The target is a flavodoxin family protein from Actinomycetota.

Target sequence: MRAVVIYESLTGNTRKVADLVAAGLTEAGHPTVACPVTMIDYAALHEAELVVVGGWTDGLFFVAQRPGRLGRLKKIPAIAGKRALCYATYALDAGRVLEKLIAVVESKGAVVEGGMTIRRDRLEQGAADLVDRVLANVVSA

Starting binder sequence: QVEVNEDYLNDFLEEMQIVGKKIKKKYGGKGKKSKESKKNFKKAKKIYNKILKQLYKFYDGDFDIEELLELRQKFRDLAN

Co-folded model of the target and the binder:
Amino acid sequence: MRAVVIYESLTGNTRKVADLVAAGLTEAGHPTVACPVTMIDYAALHEAELVVVGGWTDGLFFVAQRPGRLGRLKKIPAIAGKRALCYATYALDAGRVLEKLIAVVESKGAVVEGGMTIRRDRLEQGAADLVDRVLANVVSA
Amino acid sequence: QVEVNEDYLNDFLEEMQIVGKKIKKKYGGKGKKSKESKKNFKKAKKIYNKILKQLYKFYDGDFDIEELLELRQKFRDLAN
């Protein structure tokens, strides 16, 4: 299976997860590249069966949390019919960021099979869990 | 003597979330809000947006650490 990880990252957390997921899937025999949303590898995206979309949590507890730089994430091209998973990194509270990120990816035509939130002090474990989910999980289809 | 790197910025943002929670408790409750509380809440949002603008510049090379530290202190002052 070919996959691509598309991410938006402010301080490196979301990028680190993306790099770890891409490495883990590739090591398991599933060629995967990670790219920032501002420099999407369109050839890899075209060939991909799975798109993993990562965002970071923007907002304070007094402002509704949202995917950081949402305008950039909305420029992801149409990916109609591709399978997708989402993840959102956070420090204290992700709020409803994962739900909002999933909605954006669904608006691009992907079949979003789920996602997870990943706290910044558990990036390696979160990435491993996401890889395990991809490798083991047959989302009911 | 502060090395500004991704770890520093992550700790900085976590502090801003903690401070923001205090600001919400102080000014952003669901009930009746004074004119002064609404003004301070709006000011806090403006400072937060300026902080993010500086952080966006970190990878572009236009980063101004002194402005970021001033904004942090203004944000802290609203929580106290």

All structures and binding effects described here come from computation, not measurement.

## Trial 1: D11Q and G20V

Problem: What do D11Q and G20V do in the binder's first helix?

Solution: They are predicted to impair binding. In the baseline, Asp11 forms a salt bridge with the target's Arg120, while Gly20 makes no steady contact. Glutamine gives up the charge and valine adds bulk, but the variant cannot be placed reliably on the target, so the cause is unclear.

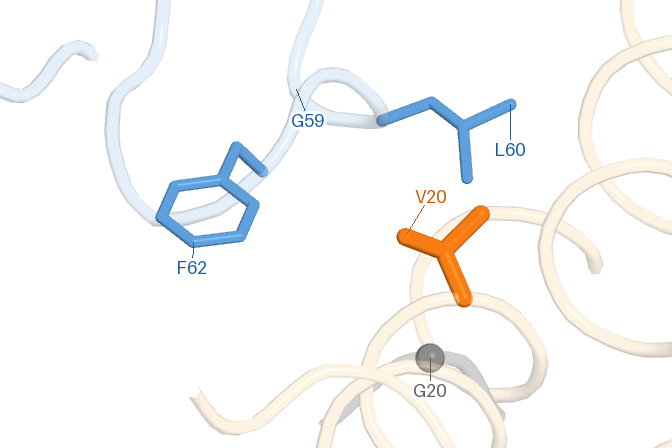
G20V beside the target's Gly59, Leu60 and Phe62, with the old side chain gray, the new one orange and target residues blue. Here and below, any dashes link polar atoms that lie close in one sampled model; the text goes by what most predictions agree on, which may be fewer bonds.

## Trial 2: E14K and Y56R

Problem: How does the binder fare with E14K in helix 1 and Y56R in helix 2?

Solution: Binding is predicted to weaken. Glu14 pairs with the target's Arg120, and Tyr56 rests against its Leu10, Trp56 and Arg69. Each change brings positive charge near an arginine, so repulsion is plausible, though no trustworthy complex emerges to check.

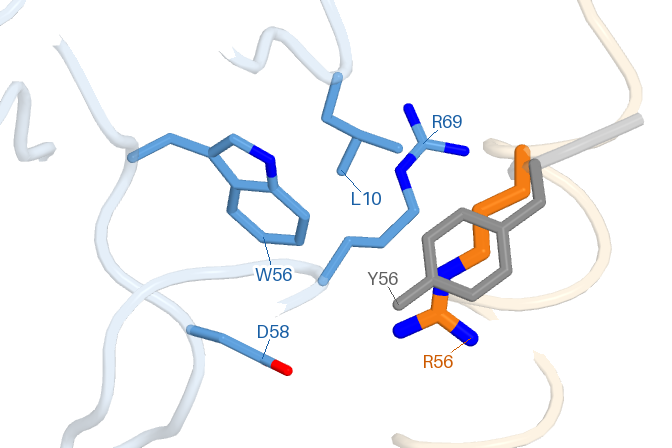
Y56R with the target's Leu10, Trp56, Asp58 and Arg69.

## Trial 3: E6K and L9I

Problem: What happens with E6K and L9I, early in helix 1?

Solution: This pair is predicted to be deleterious. Both original residues touch the target's Thr11, and Glu6 also forms a salt bridge with its Arg15. Reversing that charge could be costly, as could isoleucine's branching near the backbone. The binder's position becomes too uncertain to tell.

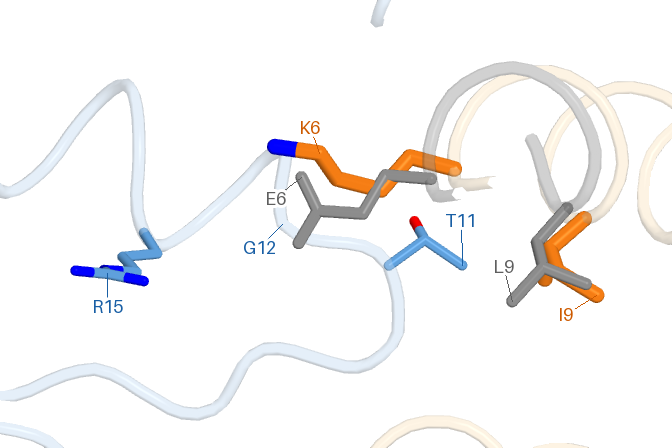
E6K and L9I with the target's Thr11, Gly12 and Arg15.

## Trial 4: F41L

Problem: Does F41L, in helix 2, make a difference?

Solution: It is predicted to be neutral, so the starting design remains the baseline. Leu41 lies against the target's Phe62 as Phe41 did, suggesting that an aromatic ring is optional here. The binder's Ile18 and Ala44 also pick up contacts with the target's Leu92 and Phe62, respectively.

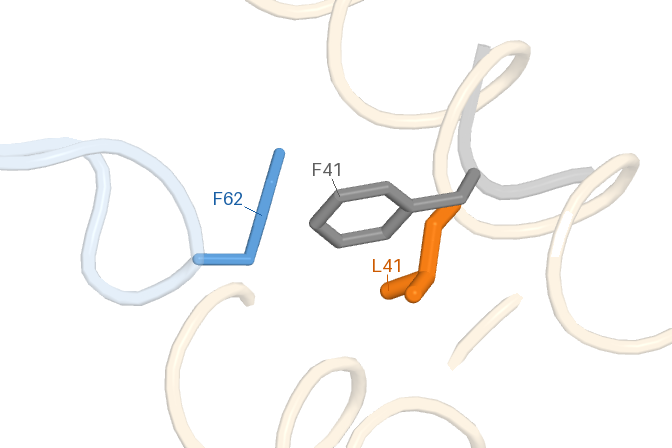
F41L beside the target's Phe62.

## Trial 5: L52I

Problem: What comes of L52I, an exchange of isomers in helix 2?

Solution: The change is predicted to improve binding and joins the baseline. Leu52 only grazes the target's Leu10, Trp56 and Asp58, whereas Ile52 settles against Trp56. The binder's Tyr56 also gains a hydrogen bond to the target's Glu8, and Ala44 meets its Phe62. With size unchanged, a better-fitting shape is the likely explanation.

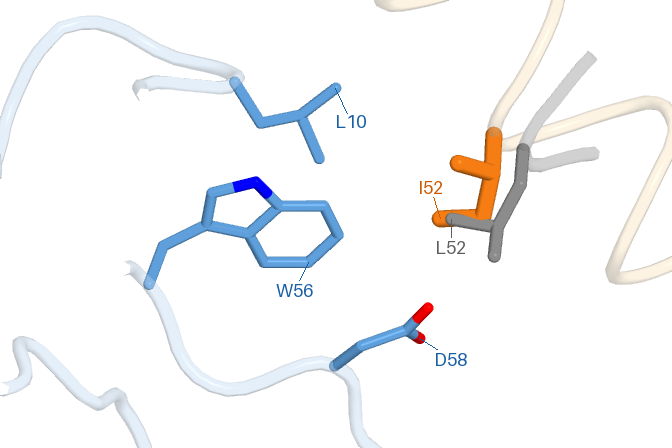
L52I with the target's Leu10, Trp56 and Asp58.

## Trial 6: L55M

Problem: How does L55M, further along helix 2, affect the design?

Solution: It is predicted to be harmless, but is not kept. Methionine covers the target's Leu10 just as leucine did. The binder's Asp60 gains a salt bridge with the target's Arg69, while Asn10 loses its hydrogen bond to the target's Thr11 backbone, perhaps an even trade.

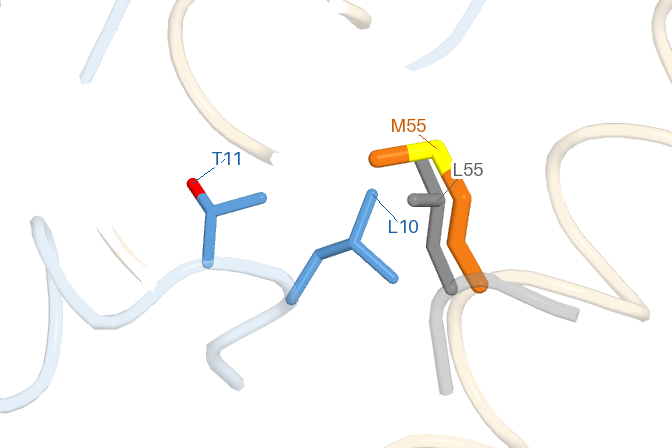
L55M near the target's Leu10 and Thr11.

## Trial 7: D11G and I23P

Problem: What follows from D11G and I23P in helix 1?

Solution: They are predicted to be very harmful, and no reliable bound arrangement is found. Glycine removes Asp11's charge from beside the target's Arg120, and proline replaces an isoleucine that touched its Phe62. Both newcomers tend to destabilize helices, so the fold itself may suffer.

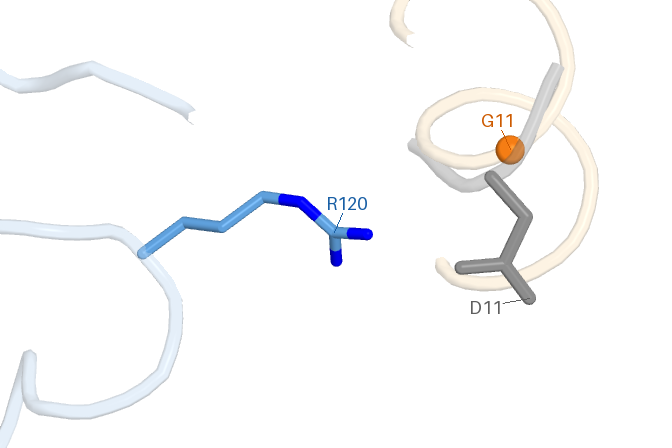
D11G beside the target's Arg120.

## Trial 8: Q17M and L55F

Problem: What is the effect of Q17M in helix 1 with L55F in helix 2?

Solution: The pair is predicted to be neutral and is left behind. Met17 leans on the target's Leu92, which Gln17 only brushed, and Phe55 reaches its Thr11 as well as Leu10. The binder's Lys21 gains contact with the target's Phe62, but Phe41 and Ala44 lose theirs, so packing seems mostly redistributed.

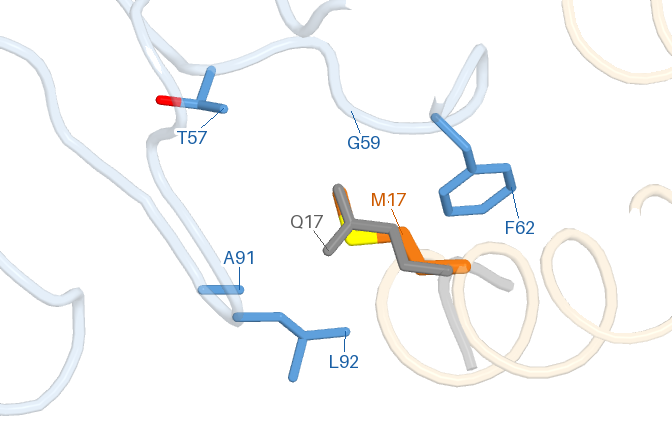
Q17M with the target's Thr57, Gly59, Phe62, Ala91 and Leu92.

## Trial 9: N10R and Y56D

Problem: How do N10R in helix 1 and Y56D in helix 2 play out?

Solution: Together they are predicted to weaken binding. Arg10 keeps Asn10's hydrogen bonds to the target's Asn13 and Thr11 backbone but loses contact with its Arg120. Asp56 forms salt bridges with the target's Arg69 and Arg72, while giving up tyrosine's contacts with Glu8, Leu10 and Trp56. The new charge pairs may not repay those losses.

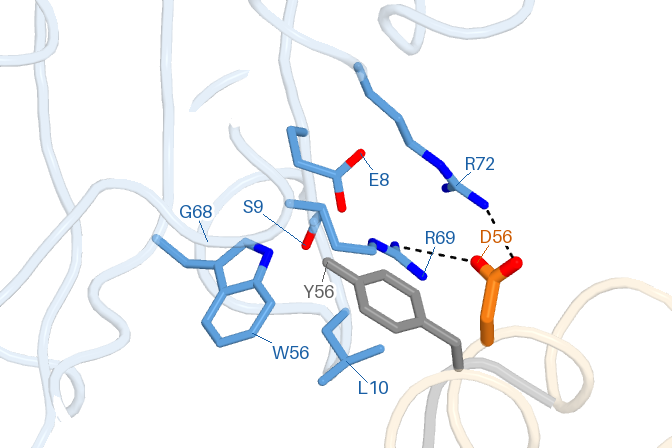
Y56D with the target's Glu8, Leu10, Trp56, Arg69 and Arg72.

## Trial 10: N10S and G28M

Problem: What about N10S in helix 1 with G28M in a loop?

Solution: The combination is predicted to be beneficial, and both changes enter the baseline. Ser10 gives up asparagine's hydrogen bonds to the target's Thr11, keeps the link to Asn13 and adds one to Arg120. The binder's Asp7 now pairs with the target's Lys16, and Ile18 meets its Leu92. Serine may let the helix sit better, but an indirect contribution is possible from Met28, which like glycine has no steady target contact.

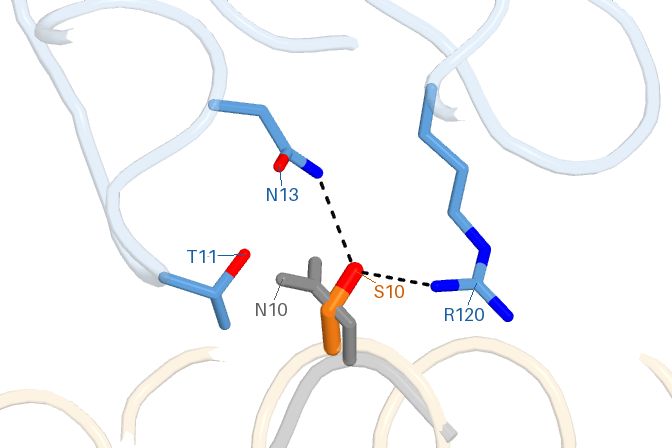
N10S with the target's Thr11, Asn13 and Arg120.

## Trial 11: L55M and N80Q

Problem: What does L55M do alongside N80Q, at the binder's C-terminus?

Solution: The two are predicted to strengthen binding and are carried forward. Position 55 still touches the target's Leu10, and position 80 still has no steady partner. The gains lie elsewhere: the binder's Leu13 reaches the target's Thr11, and Tyr59 hydrogen-bonds to its Gly12 backbone. L55M alone was neutral on an earlier baseline, so neither change can claim the credit.

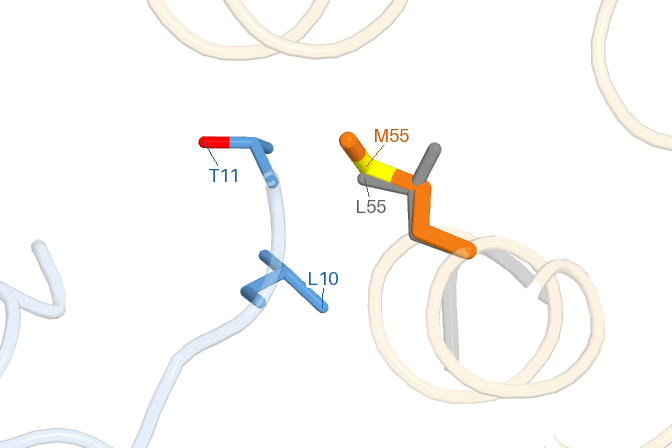
L55M beside the target's Leu10 and Thr11.

## Trial 12: Q17L and Y56I

Problem: Where do Q17L in helix 1 and Y56I in helix 2 lead?

Solution: They are predicted to be harmful. Leu17 trades a hydrogen bond to the target's Thr57 backbone for packing against Leu60 and Leu92. Of tyrosine's partners, Ile56 retains only the target's Arg69, and the binder's Leu13 loses the target's Leu10, Thr11 and Trp56. Tyrosine's ring and hydroxyl may hold this patch together, though the change was not tried alone.

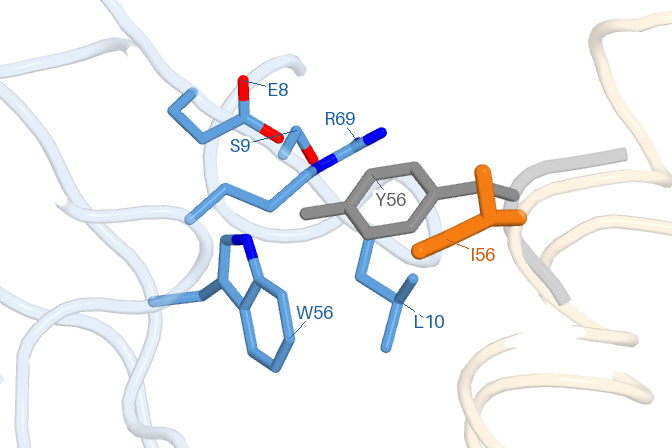
Y56I with the target's Glu8, Leu10, Trp56 and Arg69.

## Trial 13: E6Q and M16L

Problem: How does the design respond to E6Q and M16L in helix 1?

Solution: Binding is predicted to weaken sharply. Gln6 still touches the target's Thr11 and Gly12 but lacks glutamate's salt bridge to Arg15. Leu16 skims the target's Phe61, where methionine had no steady contact. The binder's Ile18 and Asp60 also lose the target's Leu92 and Arg69, respectively. The missing charge is a plausible cause, but M16L cannot be excluded.

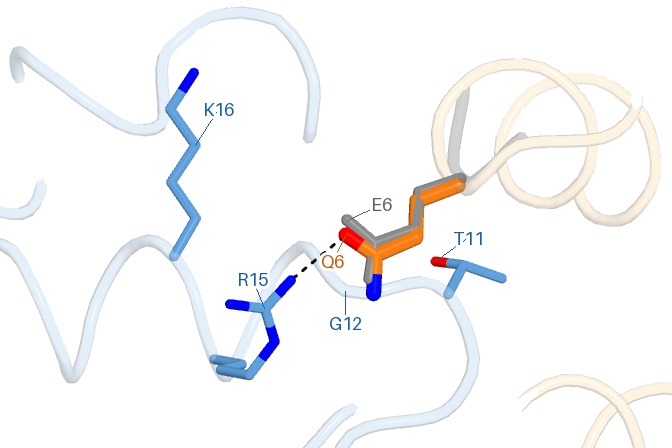
E6Q with the target's Thr11, Gly12, Arg15 and Lys16.

## Trial 14: S10D and K45A

Problem: Do S10D in helix 1 and K45A in helix 2 shift the balance?

Solution: They are predicted to be neutral, and the baseline stands. Asp10 turns serine's hydrogen bond with the target's Arg120 into a salt bridge and bonds to Thr11 as well as Asn13. Ala45 touches the target's Phe61 as lysine did. However, the binder's Leu9 and Leu13 slip off the target's Thr11, which may offset the gains.

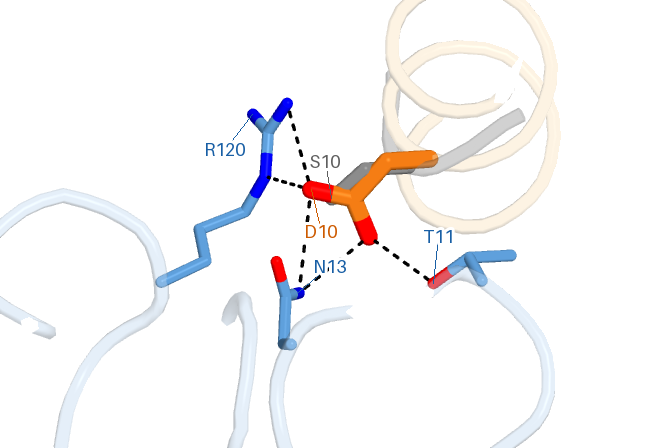
S10D with the target's Thr11, Asn13 and Arg120.

## Trial 15: L9I and G20A

Problem: What results from L9I and G20A in helix 1?

Solution: The pair is predicted to impair binding severely. Ile9 keeps leucine's contact with the target's Thr11, and Ala20 reaches its Phe62, which glycine did not. The binder's Tyr59 gains contacts with the target's Thr11, but Glu6 loses its packing there and on Gly12, and Asp60 loses the target's Arg69. The helices may have shifted, though the contacts do not fully explain so large an effect.

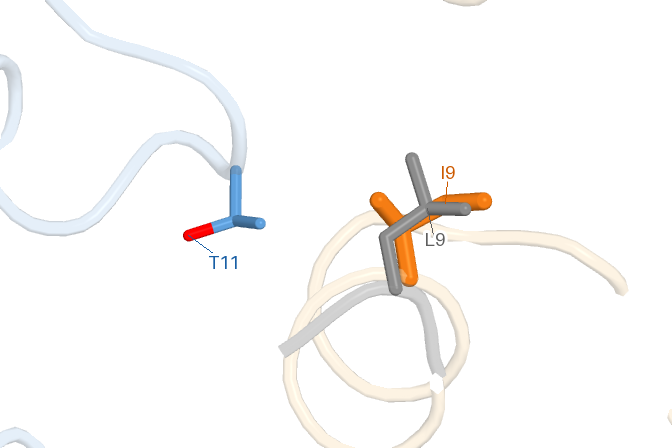
L9I beside the target's Thr11.

## Trial 16: N49Q

Problem: Does N49Q, in helix 2, matter?

Solution: It is predicted to be harmless and is not adopted. Neither amide side chain makes steady contact with the target, which probably explains the indifference.

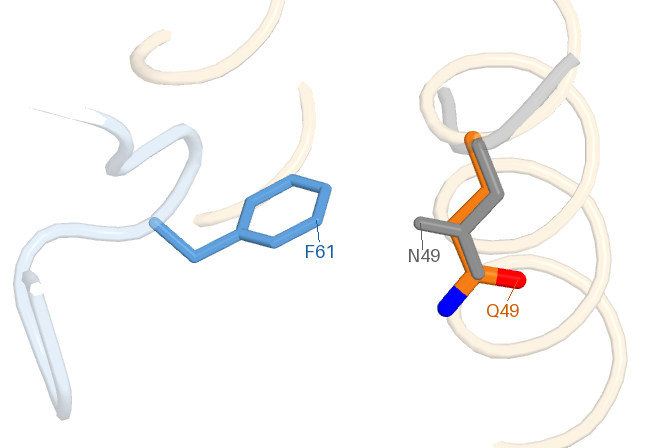
N49Q near the target's Phe61.

## The final design and what the target wants

The best design is the baseline from trial 11, carrying N10S, G28M, L52I, L55M and N80Q. Its interface is modelled with confidence, and it is predicted to bind far better than the start.

Final binder sequence: QVEVNEDYLSDFLEEMQIVGKKIKKKYMGKGKKSKESKKNFKKAKKIYNKIIKQMYKFYDGDFDIEELLELRQKFRDLAQ

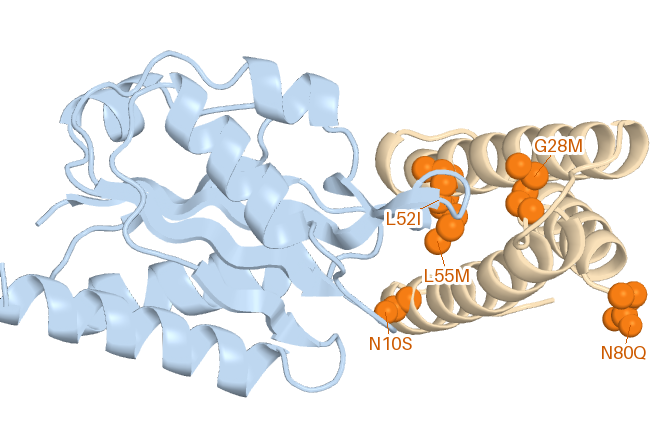
The whole final complex, with the target pale blue, the binder pale orange and side chains that differ from the start as orange spheres.

The predictions favor acidic residues facing the target's basic ones. The binder's Glu6 pairs with Arg15, Asp7 with Lys16, Asp11 and Glu14 with Arg120, and Asp60 with Arg69. A small polar side chain such as serine suits binder position 10, beside the target's Asn13 and Arg120.

They also favor hydrophobic cover for the target's Leu10, Thr11 and Trp56, supplied by the binder's Leu9, Leu13, Ile52, Met55 and Tyr59. Isoleucine at 52 is the only change predicted to be helpful on its own. Position 56 appears to want tyrosine, which combines packing with hydrogen bonds to the target's Glu8 and Trp56. The binder's Gln17 and Tyr48 add hydrogen bonds along the target's Thr57 to Gly59, while positions 41, 45, 49 and 55 seem more forgiving.

The predictions argue against removing the charge at binder positions 6, 11 or 14, replacing Tyr56, enlarging Gly20, using isoleucine at 9 or putting proline in helix 1. Each was tried only alongside another change, so these cautions remain inferences.